Nanobody replacements against a DUF4258 protein

A tryptophan on a beta strand marks this site on a DUF4258 domain-containing protein from Gammaproteobacteria. Around it lie other hydrophobic strand residues, the end of a helix and a loop carrying charged side chains.

The target sequence: MLFSSHAKLRMQQRNISIRQVSNILTSRHSQFTESPHLTPSGDWKCNLQGIAAGDCIEVVLVLKRYEYDPSIFVVTVMIK

The starting nanobody: EVQLVESGGGLVQAGGSLRLSCVASGITIDNHALAWYRQPPGNERDWVATIFNGVTEYADSVKGRFTVSRDNAKNTLYLQMNSLEPEDTATYYCWDFFRNIWGQGTLVTVSS

Structure prediction before any mutation:
Amino acid sequence: MLFSSHAKLRMQQRNISIRQVSNILTSRHSQFTESPHLTPSGDWKCNLQGIAAGDCIEVVLVLKRYEYDPSIFVVTVMIK
Amino acid sequence: EVQLVESGGGLVQAGGSLRLSCVASGITIDNHALAWYRQPPGNERDWVATIFNGVTEYADSVKGRFTVSRDNAKNTLYLQMNSLEPEDTATYYCWDFFRNIWGQGTLVTVSS
Repeated sequence: MLFSSHAKLRMQQRNISIRQVSNILTSRHSQFTESPHLTPSGDWKCNLQGIAAGDCIEVVLVLKRYEYDPSIFVVTVMIK
Repeated sequence: EVQLVESGGGLVQAGGSLRLSCVASGITIDNHALAWYRQPPGNERDWVATIFNGVTEYADSVKGRFTVSRDNAKNTLYLQMNSLEPEDTATYYCWDFFRNIWGQGTLVTVSS
């Protein structure tokens, strides 16, 4: 799982851990606020929202599926 | 323990079909971004297909021949491979983007 500089800064400022983001991604209770779709740049994108450790967090992510090592790229994190 | 286990590989003649399975254990696959990758002998691993909350995407080389589907009751991801070509010979892997885990792989050999 990779994070943009913007996402890292937002997580530091809001005291959001990587584990909280991971828990939102893997929880069956999380909901898409923006359904998975292909962007014009060719990235698979979604927004996923859930509750982790008492915080309501929305995660904006893309899939890096063409890379030699496939990964999630977290574009930004928002506290609700 | 969270695991992905592929099966269904084997030897098949060109023009034939196979269905691969990826069974997930220790997790439910409802919200997963799952993918199939393949590694041809002596080459790098290539992306084949992704299913992301029911939305599917295919590599150009397999589009129209391969179909990804999911059976949530069996916690299983499928890859239906039709009109197989020798260039489809590879070890096929299941990948979970959200958990960063690979299956062990299943070998598909397509003979001419």

Numbering runs sequentially along each chain, without an antibody scheme. All structures and outcomes here are computed, and none is measured.

At the start, the binder's F52 in CDR2 lies against target F32, P36, W44, C46 and L63. In CDR3, F97 covers target L63, R65, P70, S71 and I72, while framework Y37 hydrogen-bonds to the backbone of target R65. Each step makes replacements in the binder and is compared with the parent, the best design so far.

Q: What happens with V55A, T56L and F98L?

A: Predicted binding is far weaker, with no reliable pose. In the parent, V55 touches target W44, T56 only grazes it, and F98 meets target L25, L61 and I72. Smaller side chains at 55 and 98 could cover less surface, but no single replacement can be blamed.

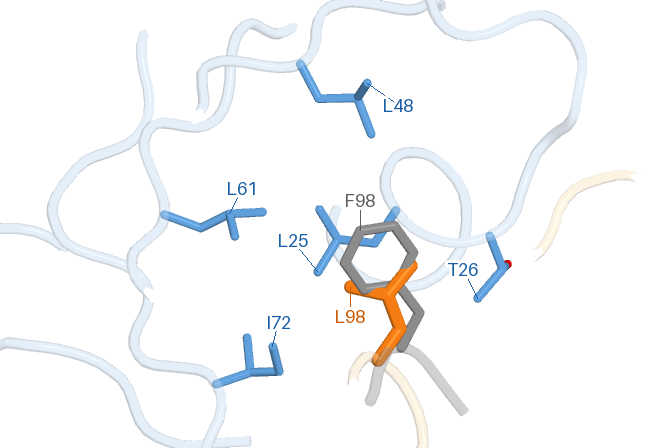
F98L near target L25, L61 and I72, with the old side chain gray, the new one orange and target residues blue. Throughout, dashed lines are the polar contacts of just the one model drawn; a bond that most other predictions lack is treated as absent in the text.

Q: How does the starting design take A33I and F97Y?

A: The pair scores far below the parent and cannot be placed with confidence. A33 in CDR1 and F97 both rest on target L63, so enlarging them together may crowd that spot in this parent.

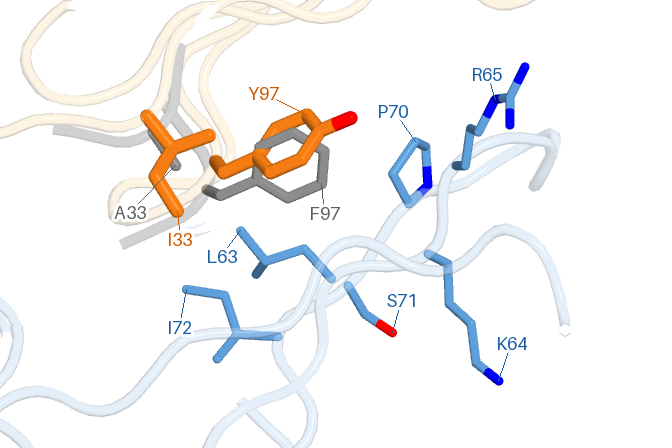
F97Y and A33I beside target L63, P70 and I72.

Q: What about N53H with N100R?

A: These are expected to enhance affinity, and both carry forward. N53 lay against target F32 and P36; histidine keeps F32 and hydrogen-bonds to the backbone of target L25. N100 scarcely reached target P70, whereas the long, positive arginine forms a salt bridge with target D69. The binder's N31 and H32 also engage target T26. Either replacement could account for the gain.

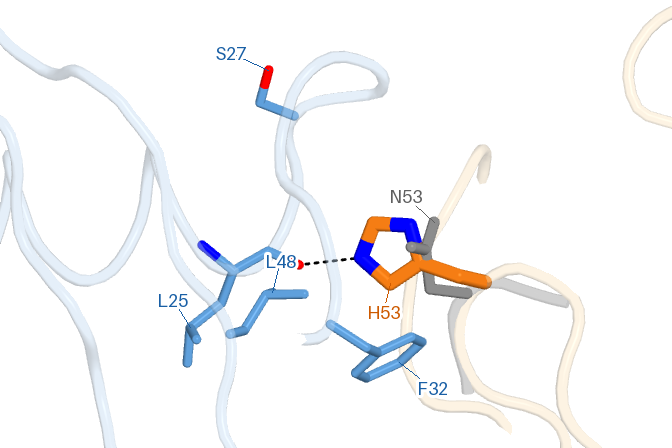
N53H near target L25 and F32, with the old binder laid onto the new pose.

Q: What do H32R and the reversal R100N do?

A: They are predicted to destabilize the complex greatly. Binder R32 bonds to the backbone of target L25 and T26, where H32 simply touched T26. But the pose shifts, N31 and H53 lose their backbone bonds, and the bridge to target D69 disappears. The new hydrogen bonds seem to come at the expense of existing ones.

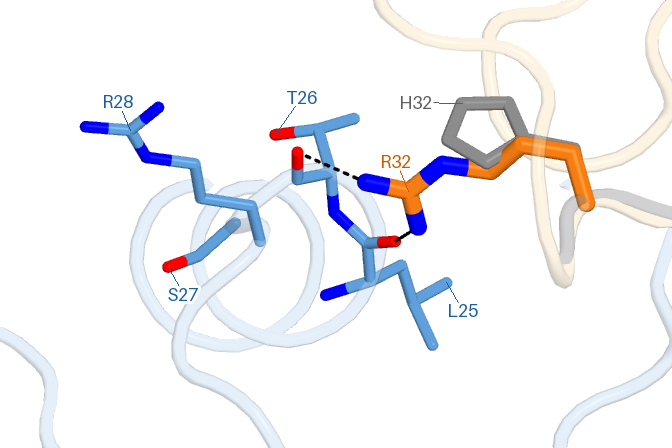
H32R near target L25 and T26, with the old binder laid onto the new pose.

Q: How do G54N and F98L fare?

A: Predicted binding is stronger, making this the new parent. Position 54 has no lasting target contact before or after. Leucine at 98 keeps target I72 and trades L25 and T26 for M1, while binder F52 gains target L25. The smaller residue may leave room for F52, though F98L also appeared in the unfavorable first step, and G54N may contribute.

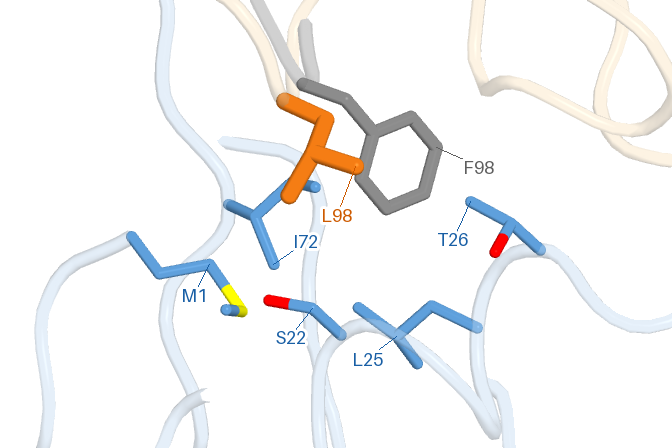
F98L among target M1, L25, T26 and I72.

Q: What comes of N31S, F52Y and F97Y?

A: The set is computed to be highly unfavorable, and no dependable pose emerges. The parent's N31 bonds to the backbone of target T26, and F52 sits among target L25, F32, W44, C46 and L61. A hydroxyl may suit that greasy pocket poorly, though it is not tested alone.

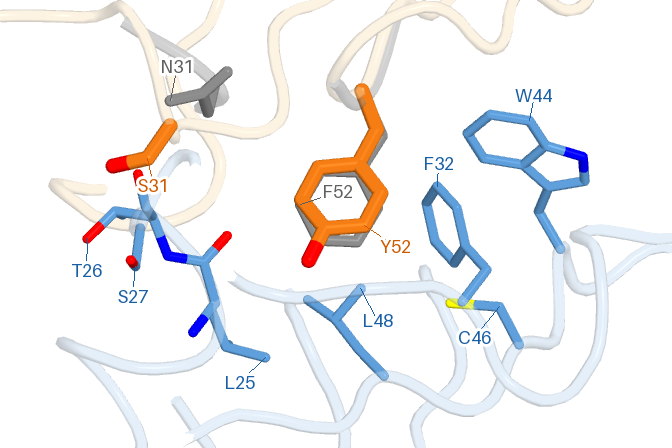
F52Y and N31S near target T26, F32 and W44, with the variant laid onto the parent's pose.

Q: And F52L with L98Y and R100Y?

A: This variant scores far below the parent. Leucine at 52 keeps only target F32 and W44, losing L25, C46 and L61. Y98 moves from target M1 and I72 to T26, and the uncharged Y100 touches target S71 in place of the D69 salt bridge. Hydrophobic and polar losses probably add up.

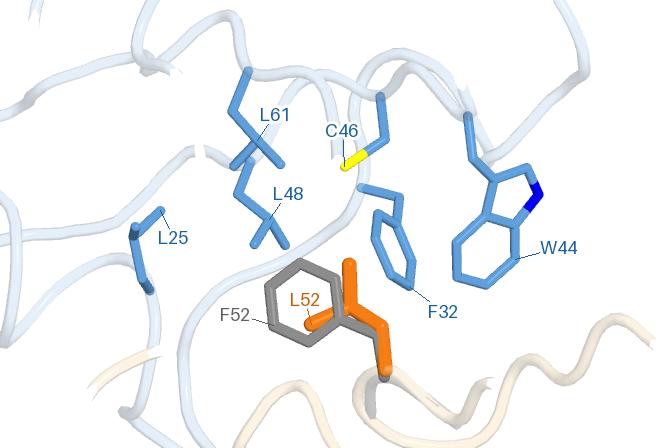
F52L among target L25, F32, W44, C46 and L61.

Q: What do A33I and F97Y do in the current parent?

A: Predicted binding is essentially unchanged, and the parent stays. The larger isoleucine adds target I72 to L63, while tyrosine keeps the phenylalanine's contacts except R65. Binder F52 loses target L61. The same pair was very costly earlier, so its effect depends on the surrounding sequence.

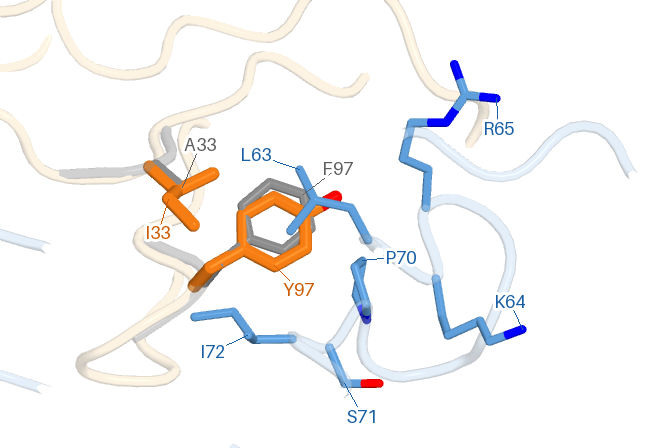
F97Y and A33I with target L63, R65 and I72.

Q: What is the effect of E57M, F97Y and R99N?

A: The variant scores about level with the parent and is not kept. Methionine at 57 retains target W44 and adds L38, Y97 again gives up target R65, and position 99 has no stable contact either way. Binder R100 loses its bond to the target P70 backbone, perhaps offsetting the added packing.

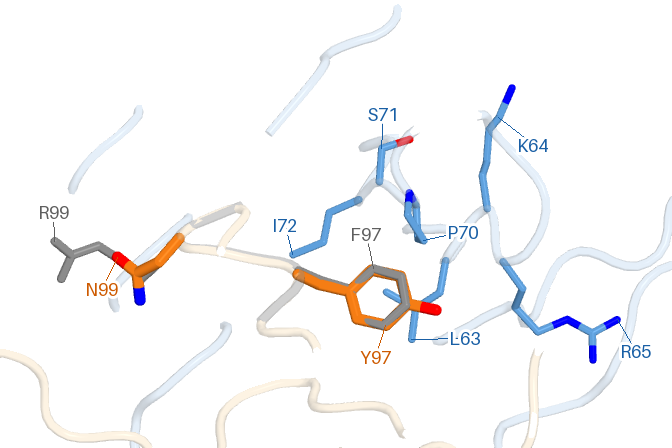
F97Y and R99N, shown with target L63, P70 and I72.

Q: How about L98I and R100Q?

A: They are computed to be roughly neutral, so the parent stands. I98 keeps target I72 and exchanges M1 for L25 and T26. Glutamine gives up the links to target D69 and P70 but bonds to the M1 backbone. The salt bridge appears replaceable in this setting.

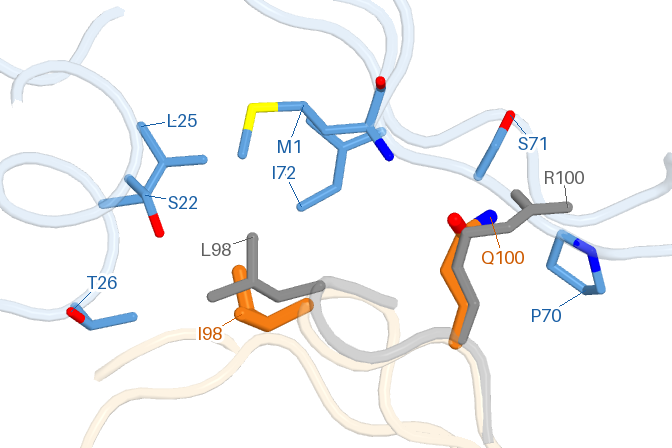
L98I and R100Q near target M1, T26, P70 and I72.

Q: What if T50R joins A33I and F97Y?

A: The set is expected to reduce affinity. Since the other two replacements were neutral together, the drop points to T50R. Arginine keeps threonine's contact with target W44 and adds L63, while binder W47 loses target Y66. A bulky charge probably fits badly against this hydrophobic surface.

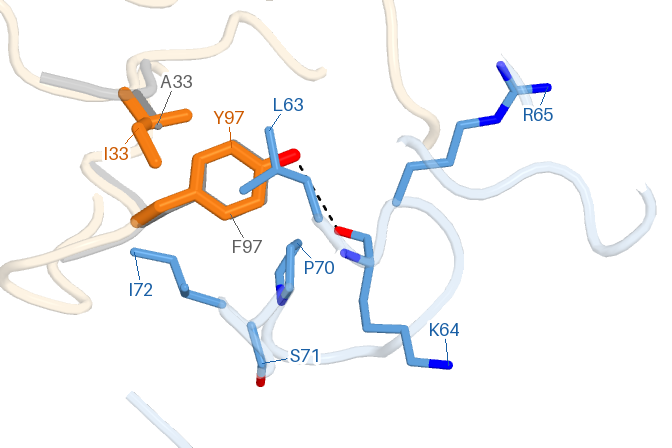
F97Y and A33I near target L63, S71 and I72.

Q: Where do F52L and L98F lead?

A: Predicted binding is weaker. F98 adds target S22 and T26 to M1 and I72, but L52 again fails to reach target L25, C46 and L61. Extra contact near the helix apparently cannot make up for an underfilled pocket.

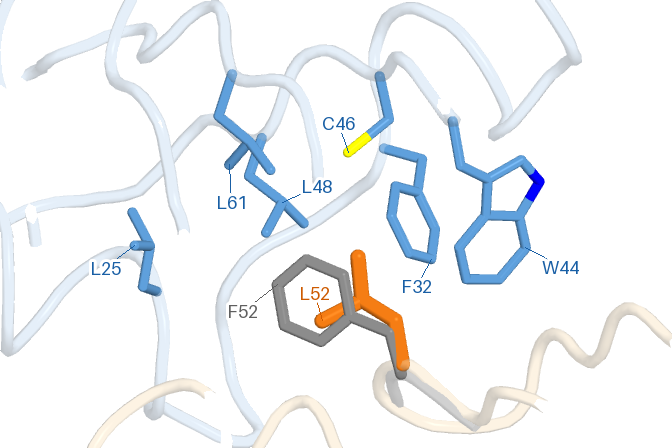
F52L facing target F32, W44, C46 and L61.

Q: What happens with F52D and L98E?

A: They are predicted to destabilize the complex severely, leaving no trustworthy pose. F52 occupies the hydrophobic pocket, and L98 touches target M1 and I72. Carboxylates there would likely give up water without finding a compensating charge.

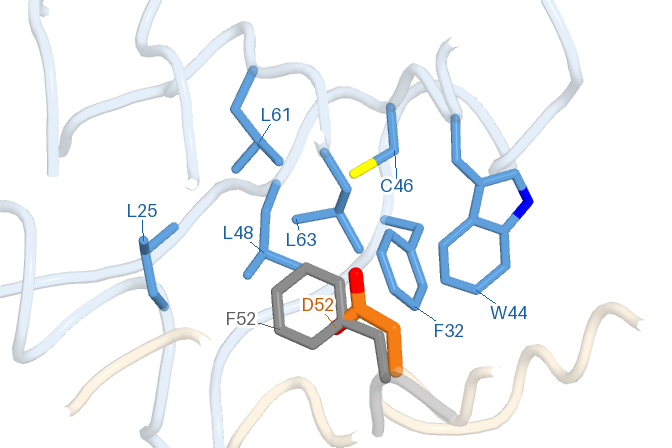
F52D near target F32, W44 and L61, with the variant laid onto the parent's pose.

Q: How do H53W and F97Q compare?

A: They score far below the parent. Tryptophan keeps target F32 and L48 and adds S30, but loses histidine's bond to the L25 backbone. Glutamine bonds to the backbone of target K64 and S71 while dropping R65 and I72. Binder F52 also loses target L25 and W44, suggesting disturbed packing that the new bonds do not repay.

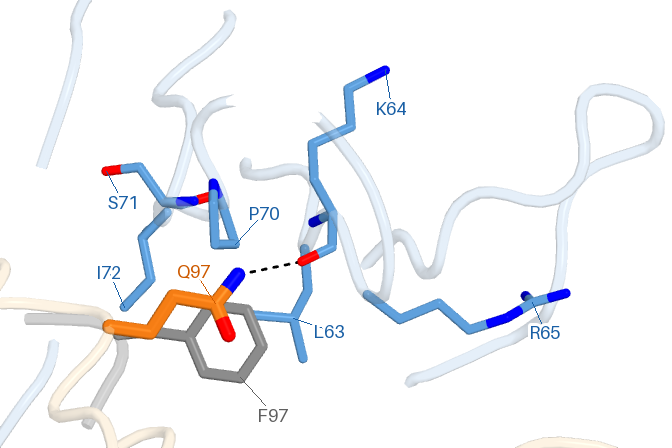
F97Q beside target K64, S71 and I72.

Q: What about T50R, H53N and F97L?

A: A large reduction in affinity is expected, and the pose is uncertain. The set puts a charge beside target W44, removes the histidine that bonds to target L25, and takes the ring away from target L63 and P70. T50R is already suspect, but the others may share responsibility.

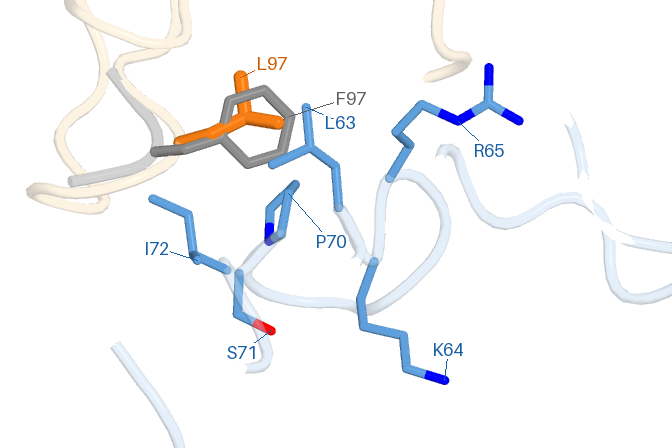
F97L near target L63, P70 and I72, with the variant laid onto the parent's pose.

Q: What do N31G, T56I and F97V bring?

A: Predicted binding is much weaker. Glycine loses the bond to the target T26 backbone, and I56 loses even threonine's faint touch on target W44. The short valine keeps target S71 and I72 but misses L63, R65 and P70. Lost contact in both CDR1 and CDR3 plausibly explains the result.

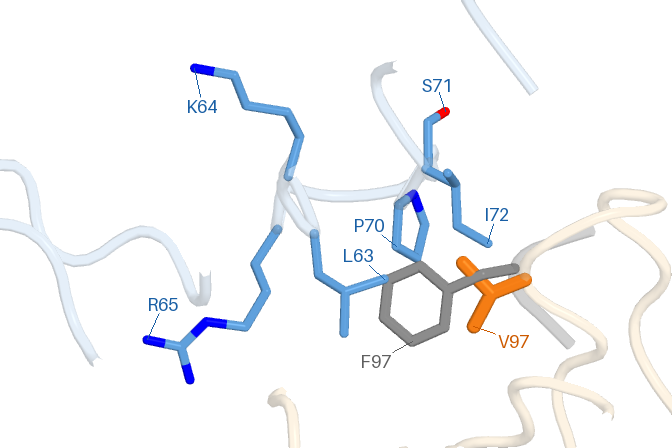
F97V with target L63, P70, S71 and I72.

Q: How does the complex respond to H53F, V55S and F97L?

A: The combination is computed to be very unfavorable, with no convincing pose. Phenylalanine cannot supply histidine's side-chain hydrogen bond, and serine offers little hydrophobic surface where V55 meets target F32, P36 and W44. Leucine also removes the ring at 97, so the causes cannot be separated.

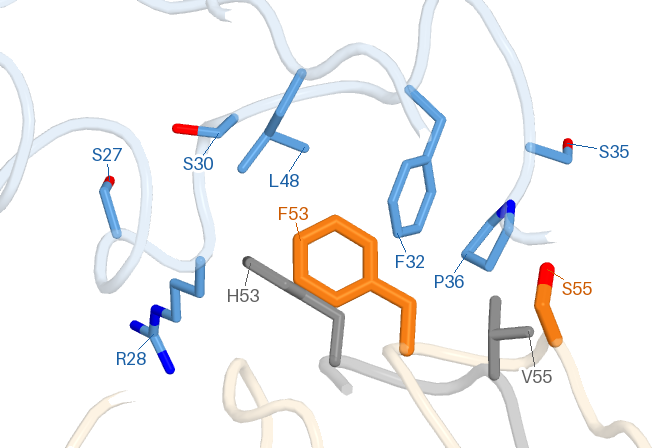
H53F and V55S near target F32, P36 and L48.

Q: What is the result of V55F and F97N?

A: No clear change in affinity is expected, and the parent remains. F55 keeps target P36 and W44 and swaps F32 for L63. N97 loses the ring's packing, but its backbone hydrogen-bonds to target S71 and I72. Those bonds and the larger residue at 55 may compensate, so a ring at 97 is not indispensable.

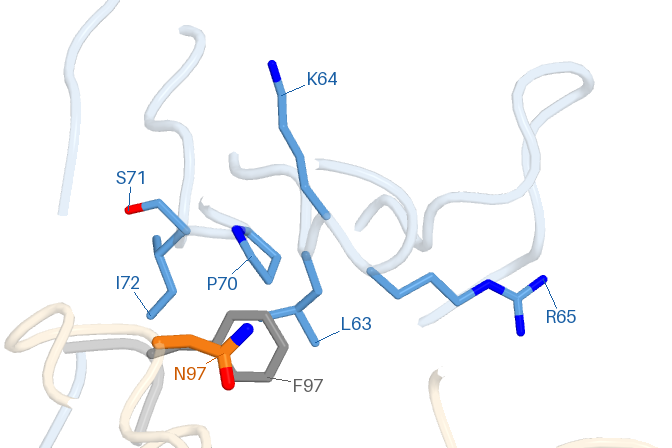
F97N next to target S71 and I72.

Q: What happens when A33I, E57M and F97Y are combined?

A: They are predicted to stabilize the complex, and all three are kept. I33 and Y97 share target L63 and I72. Where glutamate touched only target W44, methionine spans P36, W44 and L63. Binder W47 gains that tryptophan as T50, F52 and V55 leave it. Only E57M separates this from the neutral A33I and F97Y variant, so it earns the credit in this background, probably because a flexible nonpolar chain suits the patch.

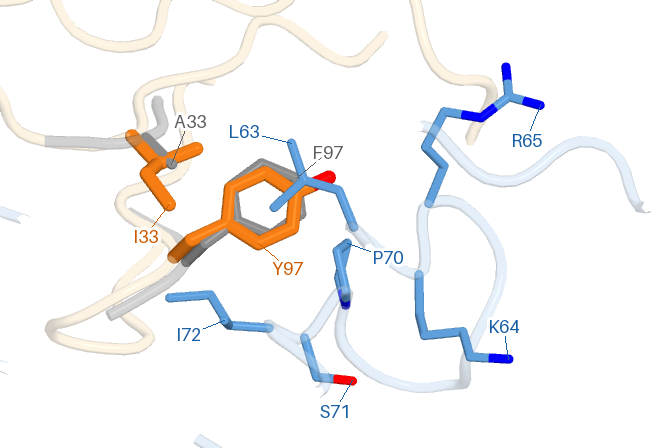
F97Y and A33I against target L63, P70, S71 and I72.

This is the best design overall, carrying A33I, N53H, G54N, E57M, F97Y, F98L and N100R. It scores far above the start, and its interface is predicted with confidence.

The final sequence: EVQLVESGGGLVQAGGSLRLSCVASGITIDNHILAWYRQPPGNERDWVATIFHNVTMYADSVKGRFTVSRDNAKNTLYLQMNSLEPEDTATYYCWDYLRRIWGQGTLVTVSS

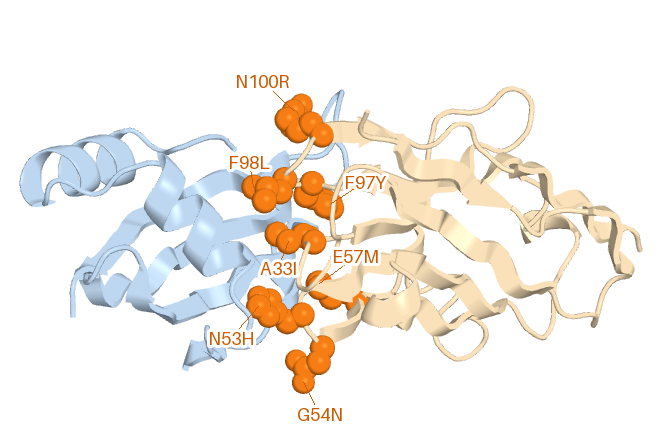
The final complex, with the target pale blue, the binder pale orange and side chains that differ from the start as orange spheres.

The predictions favor a hydrophobic center with polar anchors at its edges. Binder position 52 does best as phenylalanine, filling the pocket of target L25, F32, C46, L48 and L61; every variant with leucine, tyrosine or aspartate there scores lower, though always alongside other replacements. Nonpolar V55 and M57 cover the patch around target P36 and W44. I33 and an aromatic ring at 97 cover target L63 and I72, although asparagine at 97 is tolerated alongside F55.

At the edges, the predictions favor hydrogen bonds to the target backbone, from N31 to T26, H53 to L25 and Y37 to R65. Binder R100 pairs with target D69, with glutamine a workable substitute alongside I98, and binder W95 and W102 rest on target P70. They disfavor arginine at 50, acids at 52 and 98 together, and combinations that give up the backbone bonds at 31 or 53.